The target was an N-acetyltransferase from Leptospira, or possibly one domain of it: MDLHLRPVSTSDSELLFGWVNEPEVRKNSFDSKPIEWKNHLVWFENKIKDKNSIILILEFEKKPIGQIRFDKENKTKTYRIDFSVDARYRGKGLGKHIIKLGCEYLENQLLKNKISLIGEVKTENIASQKSFLSNGFKINSKGSNKIVFEKNI

The starting design was a minibinder of 92 residues: QNTEGLTLAQLKERKFVAKLDAYVLLLDYKEASGGPDPEADRIYRELKRAADRARERGEGPDSWRRFDREAVALSRRLRRKIREARRAAAAQ

Here is the predicted structure of the unmutated complex.
Amino acid sequence: MDLHLRPVSTSDSELLFGWVNEPEVRKNSFDSKPIEWKNHLVWFENKIKDKNSIILILEFEKKPIGQIRFDKENKTKTYRIDFSVDARYRGKGLGKHIIKLGCEYLENQLLKNKISLIGEVKTENIASQKSFLSNGFKINSKGSNKIVFEKNI
Amino acid sequence: QNTEGLTLAQLKERKFVAKLDAYVLLLDYKEASGGPDPEADRIYRELKRAADRARERGEGPDSWRRFDREAVALSRRLRRKIREARRAAAAQ
Repeated sequence: MDLHLRPVSTSDSELLFGWVNEPEVRKNSFDSKPIEWKNHLVWFENKIKDKNSIILILEFEKKPIGQIRFDKENKTKTYRIDFSVDARYRGKGLGKHIIKLGCEYLENQLLKNKISLIGEVKTENIASQKSFLSNGFKINSKGSNKIVFEKNI
Repeated sequence: QNTEGLTLAQLKERKFVAKLDAYVLLLDYKEASGGPDPEADRIYRELKRAADRARERGEGPDSWRRFDREAVALSRRLRRKIREARRAAAAQ
């Protein structure tokens, strides 16, 4: 397939830093302040060693175009999803596809385990909501400024 | 550095985006139609081959213009096929 996910590598720190600091990504985050490089580097070095975290890079013809991360809560079967698409390639329905491919990747890694996937999305982030709904996620809860999507796989 | 206001880097990016757009259309079509479609696959592969031919002849404004014409035509064929598939499904 011309779209595929690969595991993050140590050389992806600057790529992820650029994406996470894109204005739209900050605006859609629940902690919207810009991220400083030194804090990102510490976070990145810790994250790539964290067995409870899986970071995947979406590529089209070997060019990175987005990321999806699964963060497992300790002593649970619940993974939280964070994803983003490079600003140059938004508006093309790639959010639906990155979630689909990410869930398939995770299922293949977690043999015989039943897990819960959640996505927490701001109520104004319609594109992200549609991406989760298109992947068969259900609304678990809906507050004034946050919607929690859930899918069991 | 360019013709019509585009740099070589911008022309390469436009070729990449045209392929990406066509691939996403192909994936969405297959999901809507319920499976593989060899003709839709062939249309996408023709667009990729057009990009390969342009690369083999060298990157430049003339290469971009040839590719752009082919990409538009092939994308139009794919969208038509999607519309036809949706009409057939609605008739069921």

The site centred on the target's F60 and I65, on strands, Y89, in a loop, and L94, in a helix. Around them lay charged and polar residues, including D2, E61, K63, K92, K96 and H97. The binder laid its first helix across this surface, while Y44 and K48 of its second helix reached the target's D2. All structures and outcomes described here were computed, and none was tested experimentally. Edits always name binder residues, and each trial was built on and compared with the running best, initially the starting design.

Trial 1 combined E13W, D21V, L27F and K48I, and the predicted effect was negative. Salt bridges to the target's K63, K92 and D2 disappeared, as did a hydrogen bond to Y89, which the tryptophan only grazed. F27 extended the binder's packing to the target's K100, but this apparently did not make up for the lost charge pairs.

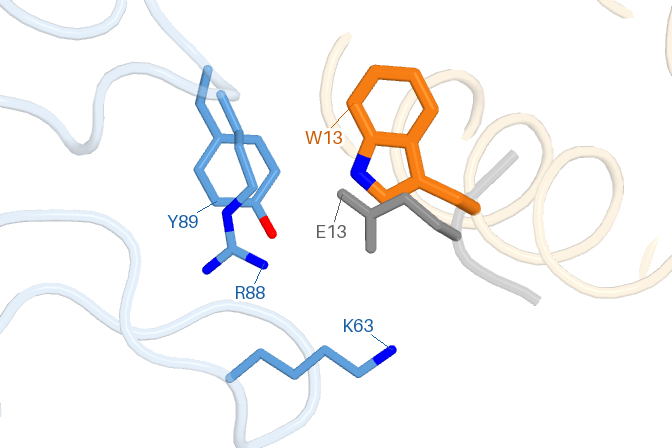
E13W beside the target's K63, R88 and Y89, with the old side chain gray, the new one orange and target residues blue. In every panel, a dashed line is a polar contact in that particular model; some don't hold up in repeat predictions, and the text doesn't count them.

Trial 2 made K19E and Y23I, with a roughly neutral predicted effect, so the running best stood. Position 19 exchanged its salt bridge with the target's E61 for a like-charge approach, while the binder's K48 paired with E61 instead. I23 left the target's D2 and L3 for M1. Both new side chains still lay against the target's F60, which may explain the tolerance.

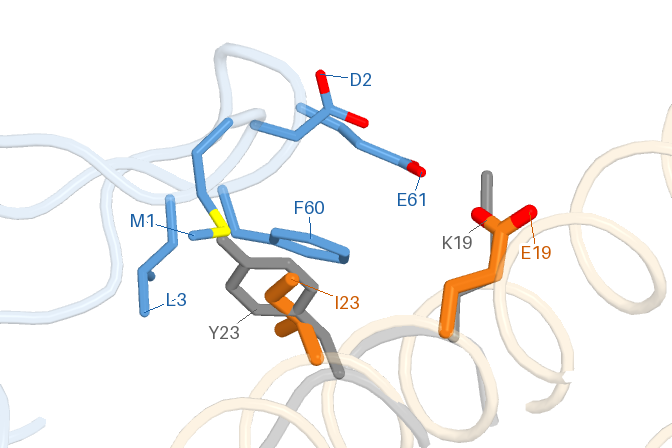
Y23I and K19E with the target's M1, D2, L3, F60 and E61.

In trial 3, F16L, V17L, K19I and Y44A were expected to make little difference and were not kept. L16 lost the target's I65 but held F60, K63 and Y89, and L17 stayed on Y89. A salt bridge to E61 and a hydrogen bond to D2 were lost, perhaps offset by new packing of the binder's I19, Y23 and L47 against the target's M1.

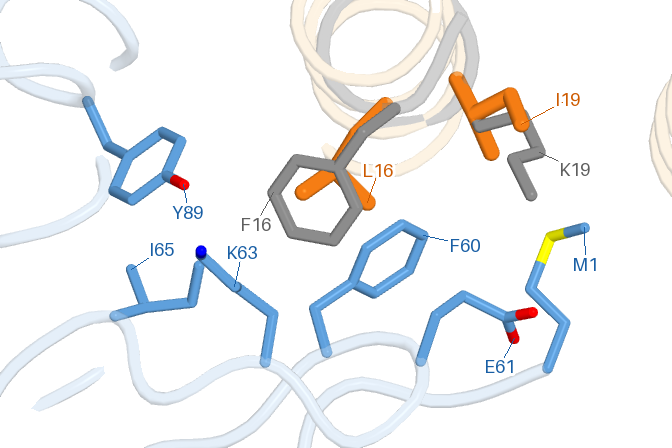
F16L and K19I among the target's M1, F60, E61, K63, I65 and Y89.

Trial 4 introduced E13N, Y23W, E31R and K48F, which were expected to hurt greatly. W23 touched the same target residues as the tyrosine had. The other edits removed salt bridges to the target's K63, K96, K100 and D2, and R31 brought a positive charge near K96. These electrostatic changes offered a plausible, though not isolated, cause.

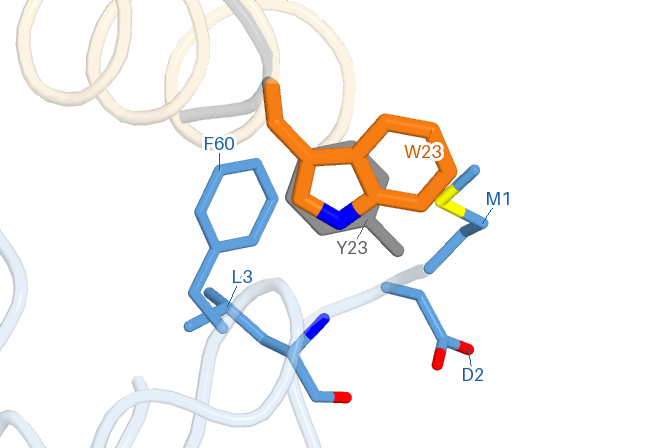
Y23W next to the target's M1, D2, L3 and F60.

For trial 5, with K19R, Y23W, V24Q and D28Y, the predicted effect was strongly negative. The binder could not be placed reliably, so no new contacts could be read. Glutamine put a polar group where valine had met the target's L94, and tyrosine removed the carboxylate that had engaged K96 and H97. Either could have contributed.

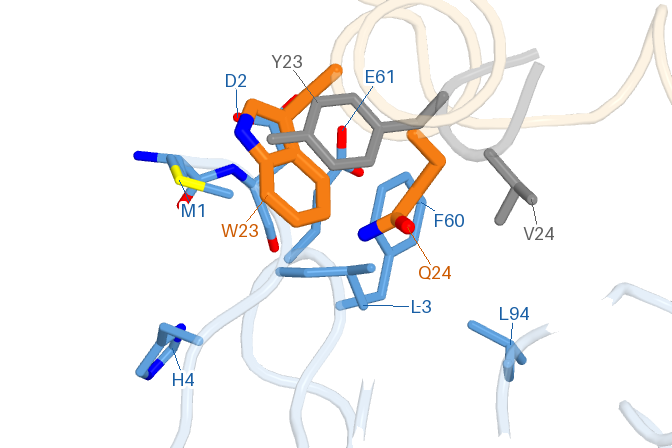
Y23W and V24Q, laid onto the earlier design's pose, with the target's M1, D2, L3, H4, F60, E61 and L94.

E13V, F16L, Y23N and K48Y, in trial 6, were expected to hurt badly. V13 made no lasting contact, L16 fell short of the target's I65, and N23 gave up D2 and L3. Y48 replaced the salt bridge to D2 with a hydrogen bond to E61. Since F16L had been tolerated in trial 3, the other edits, or their combination, seemed likelier causes.

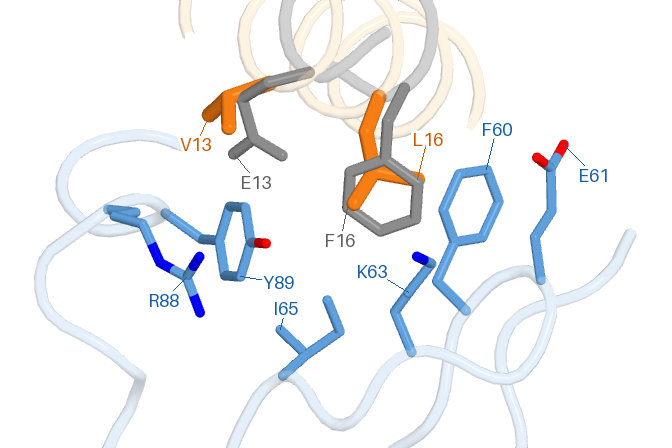
F16L and E13V with the target's F60, E61, K63, I65, R88 and Y89.

Trial 7 paired K19L with E31T; the predicted effect was positive, and this design became the running best. L19 still rested on the target's F60 and E61, and the binder's F16 gained contact with E61. Salt bridges to E61, K96 and K100 were all given up, with T31 making no steady contact. Leucine may have suited the aromatic surface of F60 better than lysine, and exposed salt bridges often contribute little, but the two edits were not separated.

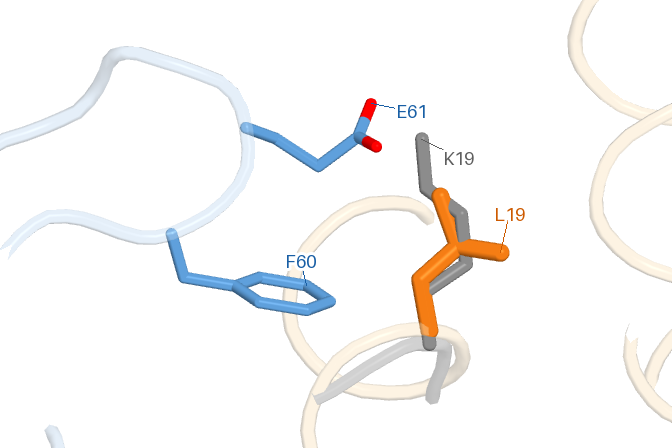
K19L against the target's F60 and E61.

Trial 8 applied E13Q, F16L, Y23H and L27F, and these were expected to hurt. Q13 kept the hydrogen bond to the target's Y89 but, being neutral, lost the salt bridge to K63. L16 again missed I65, while H23 retained the tyrosine's partners and F27 added K100. The missing charge was one possible explanation.

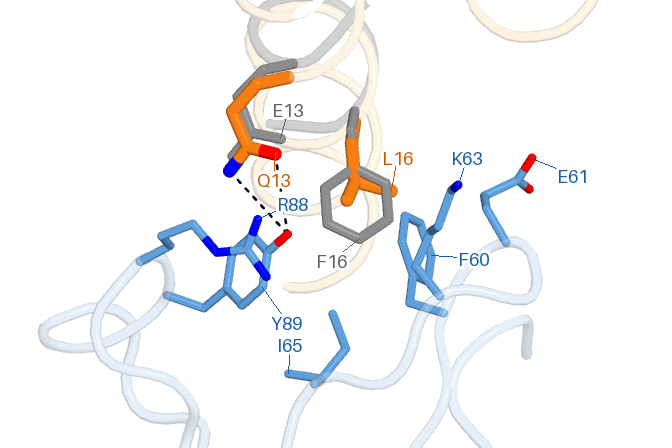
F16L and E13Q near the target's F60, E61, K63, I65, R88 and Y89.

In trial 9, F16E and L20K had a large negative predicted effect, and no dependable binding arrangement emerged. Between them, the original side chains had covered the target's F60, I65, Y89 and L94. Burying charges against this largely nonpolar patch would cost them their hydration, which probably disrupted the centre of the interface.

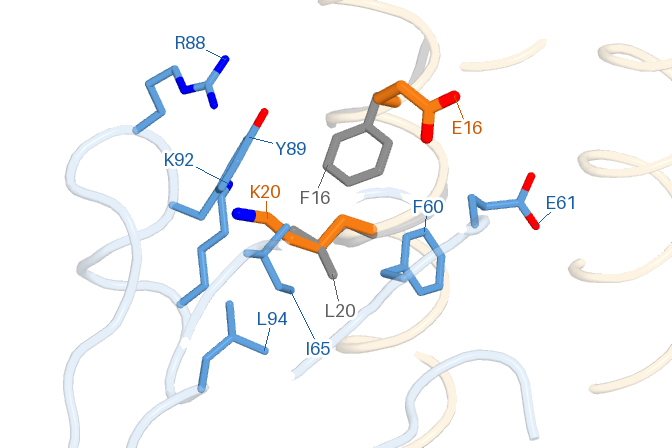
L20K and F16E, laid onto the earlier design's pose, with the target's F60, E61, I65, R88, Y89, K92 and L94.

Trial 10 made L20F and K48E, and the predicted effect was negative. F20 kept the leucine's partners and also reached the target's L3 and I65. However, reversing the charge at position 48 removed the salt bridge to the target's D2, and the binder's Y44 lost its hydrogen bond there too. Those losses may have outweighed the wider packing, or the ring may have crowded the site.

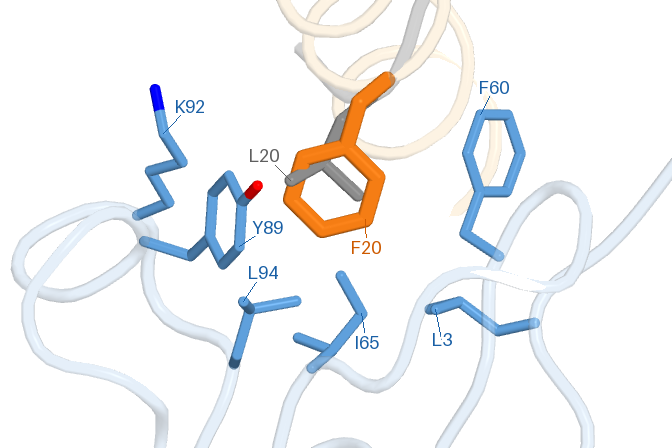
L20F surrounded by the target's L3, F60, I65, Y89, K92 and L94.

Trial 11 brought together E13V, D21W, L27H and D28N, which were expected to hurt severely. W21 spread over the target's Y89, K92 and L94, and N28 preserved a hydrogen bond to H97, which H27 hardly reached. Yet the salt bridges to K63, K92 and K96 were gone, along with the second helix's polar bonds to D2. As in trial 1, added aromatic surface appeared a poor exchange for the acids.

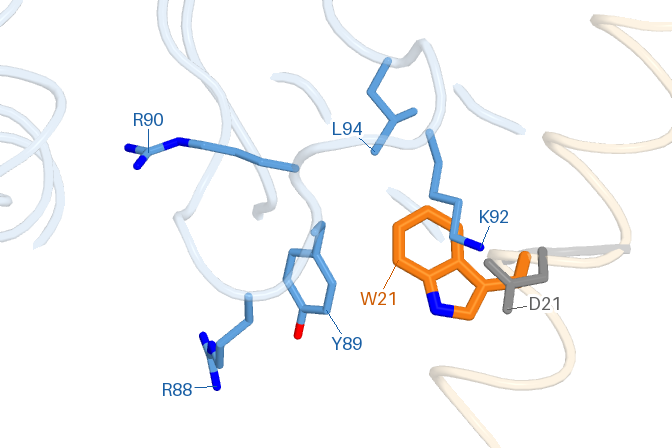
D21W with the target's R88, Y89, R90, K92 and L94.

With F16L, L20A, Y23G and Y44R in trial 12, the predicted effect was strongly negative, and the binder's position was uncertain. Three side chains that had pressed on the target's F60 were reduced at once, probably hollowing out the contact. Glycine may also have destabilized the first helix, and arginine replaced the ring that had met the target's D2.

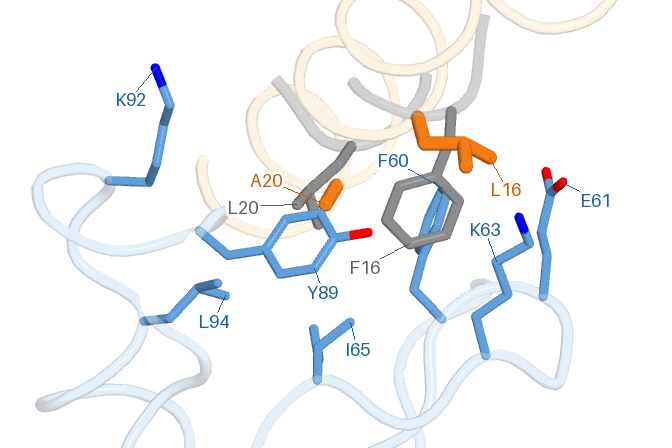
F16L and L20A with the target's F60, E61, K63, I65, Y89, K92 and L94.

The edits of trial 13, E13I, F16R, Y23E and V24S, were expected to hurt greatly. The binder adopted a different pose, with I13 on the target's F60, I65, Y89 and L94, and R16 paired with D2. Neither E23 nor S24 held a contact. The helix had seemingly shifted to put a nonpolar side chain back on the central patch.

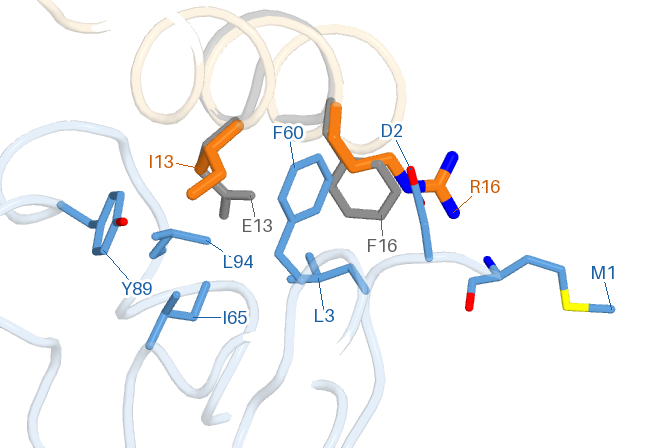
F16R and E13I, with the old binder laid onto the new pose, beside the target's M1, D2, L3, F60, I65, Y89 and L94.

Trial 14 combined F16L, L19I, L27Y and K48S, with a negative predicted effect. L16 lost the target's E61 and I65, and I19 turned from E61 to M1. Y27 hydrogen-bonded to the target's K100, and the binder's K15 paired with E61. These gains apparently fell short of the losses, which included both polar bonds to D2 and the salt bridge from the binder's E13 to K63.

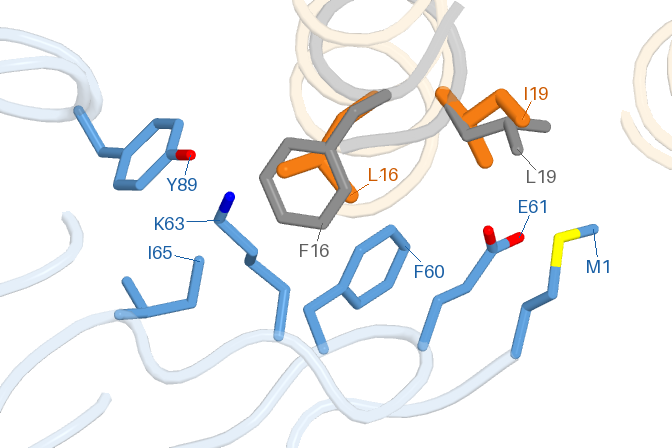
F16L and L19I alongside the target's M1, F60, E61, K63, I65 and Y89.

In trial 15, A18S, D21E, D41M and F67L were expected to help, and all were carried into the running best. Only position 21 touched the target, where the longer glutamate kept the salt bridge to K92 and also packed against it. The binder's K15 gained a salt bridge to E61. D21E was the most direct explanation, but the other edits could have acted through the binder's fold.

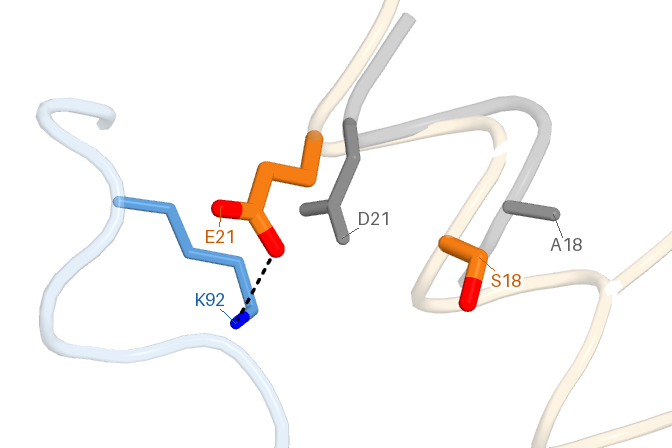
D21E and A18S with the target's K92.

Trial 16 introduced F16A, V17A, Y23E and D28E, and the predicted effect was strongly negative. No trustworthy pose was found. The alanines removed bulk that had covered the target's F60, I65 and Y89, and E23 put an acid where tyrosine had met the acidic D2. These changes probably mattered more than the conservative D28E, although that edit was never tried alone.

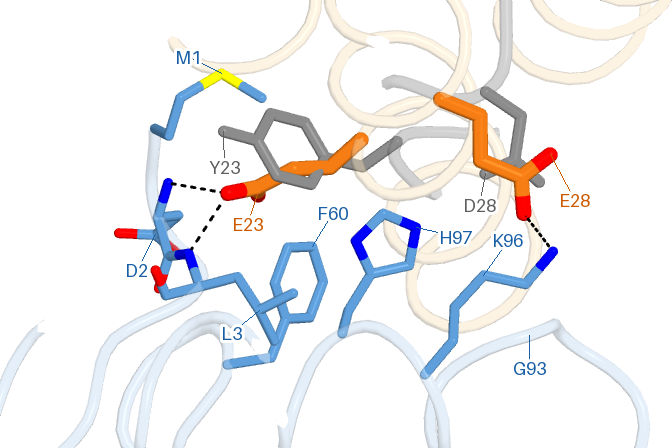
Y23E and D28E with the target's M1, D2, L3, F60, G93, K96 and H97.

The best design overall came from trial 15 and carried A18S, K19L, D21E, E31T, D41M and F67L. Its interface was modelled with confidence, and it was predicted to be far better than the start: QNTEGLTLAQLKERKFVSLLEAYVLLLDYKTASGGPDPEAMRIYRELKRAADRARERGEGPDSWRRLDREAVALSRRLRRKIREARRAAAAQ

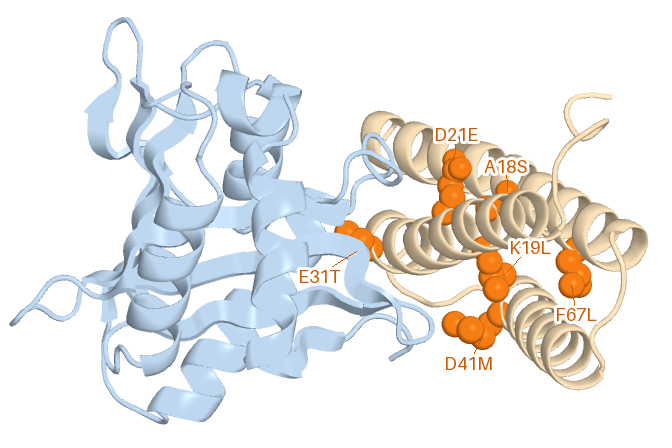
The whole final complex, with the target pale blue, the binder pale orange and side chains that differ from the start as orange spheres.

Taken together, the predictions favored a nonpolar helix face over the target's F60, I65, Y89 and L94, carried by the binder's F16, L20 and Y23 and flanked by V17, L19 and V24. Leucine at 16 and isoleucine at 23 were each tolerated in one combination. Designs with charged or very small residues at 16, 20 or 23 always fared far worse, and larger rings at 20, 23 or 27 never accompanied a gain.

Around this centre, the predictions favored acids facing the target's basic residues: E13 for K63 and R88, with a hydrogen bond to Y89; E21 for K92; and D28 for K96, with a hydrogen bond to H97. They also favored keeping L27 against H97 and K48 near the target's D2, although in the final model the binder's R45 supplied that salt bridge. The original charges at 19 and 31 were dispensable. Because every trial changed several residues, these preferences remained inferences, but the pattern they argued against was consistent: placing charge in the nonpolar centre, hollowing it out, or trading away the acids at 13, 21 and 28 for bulk.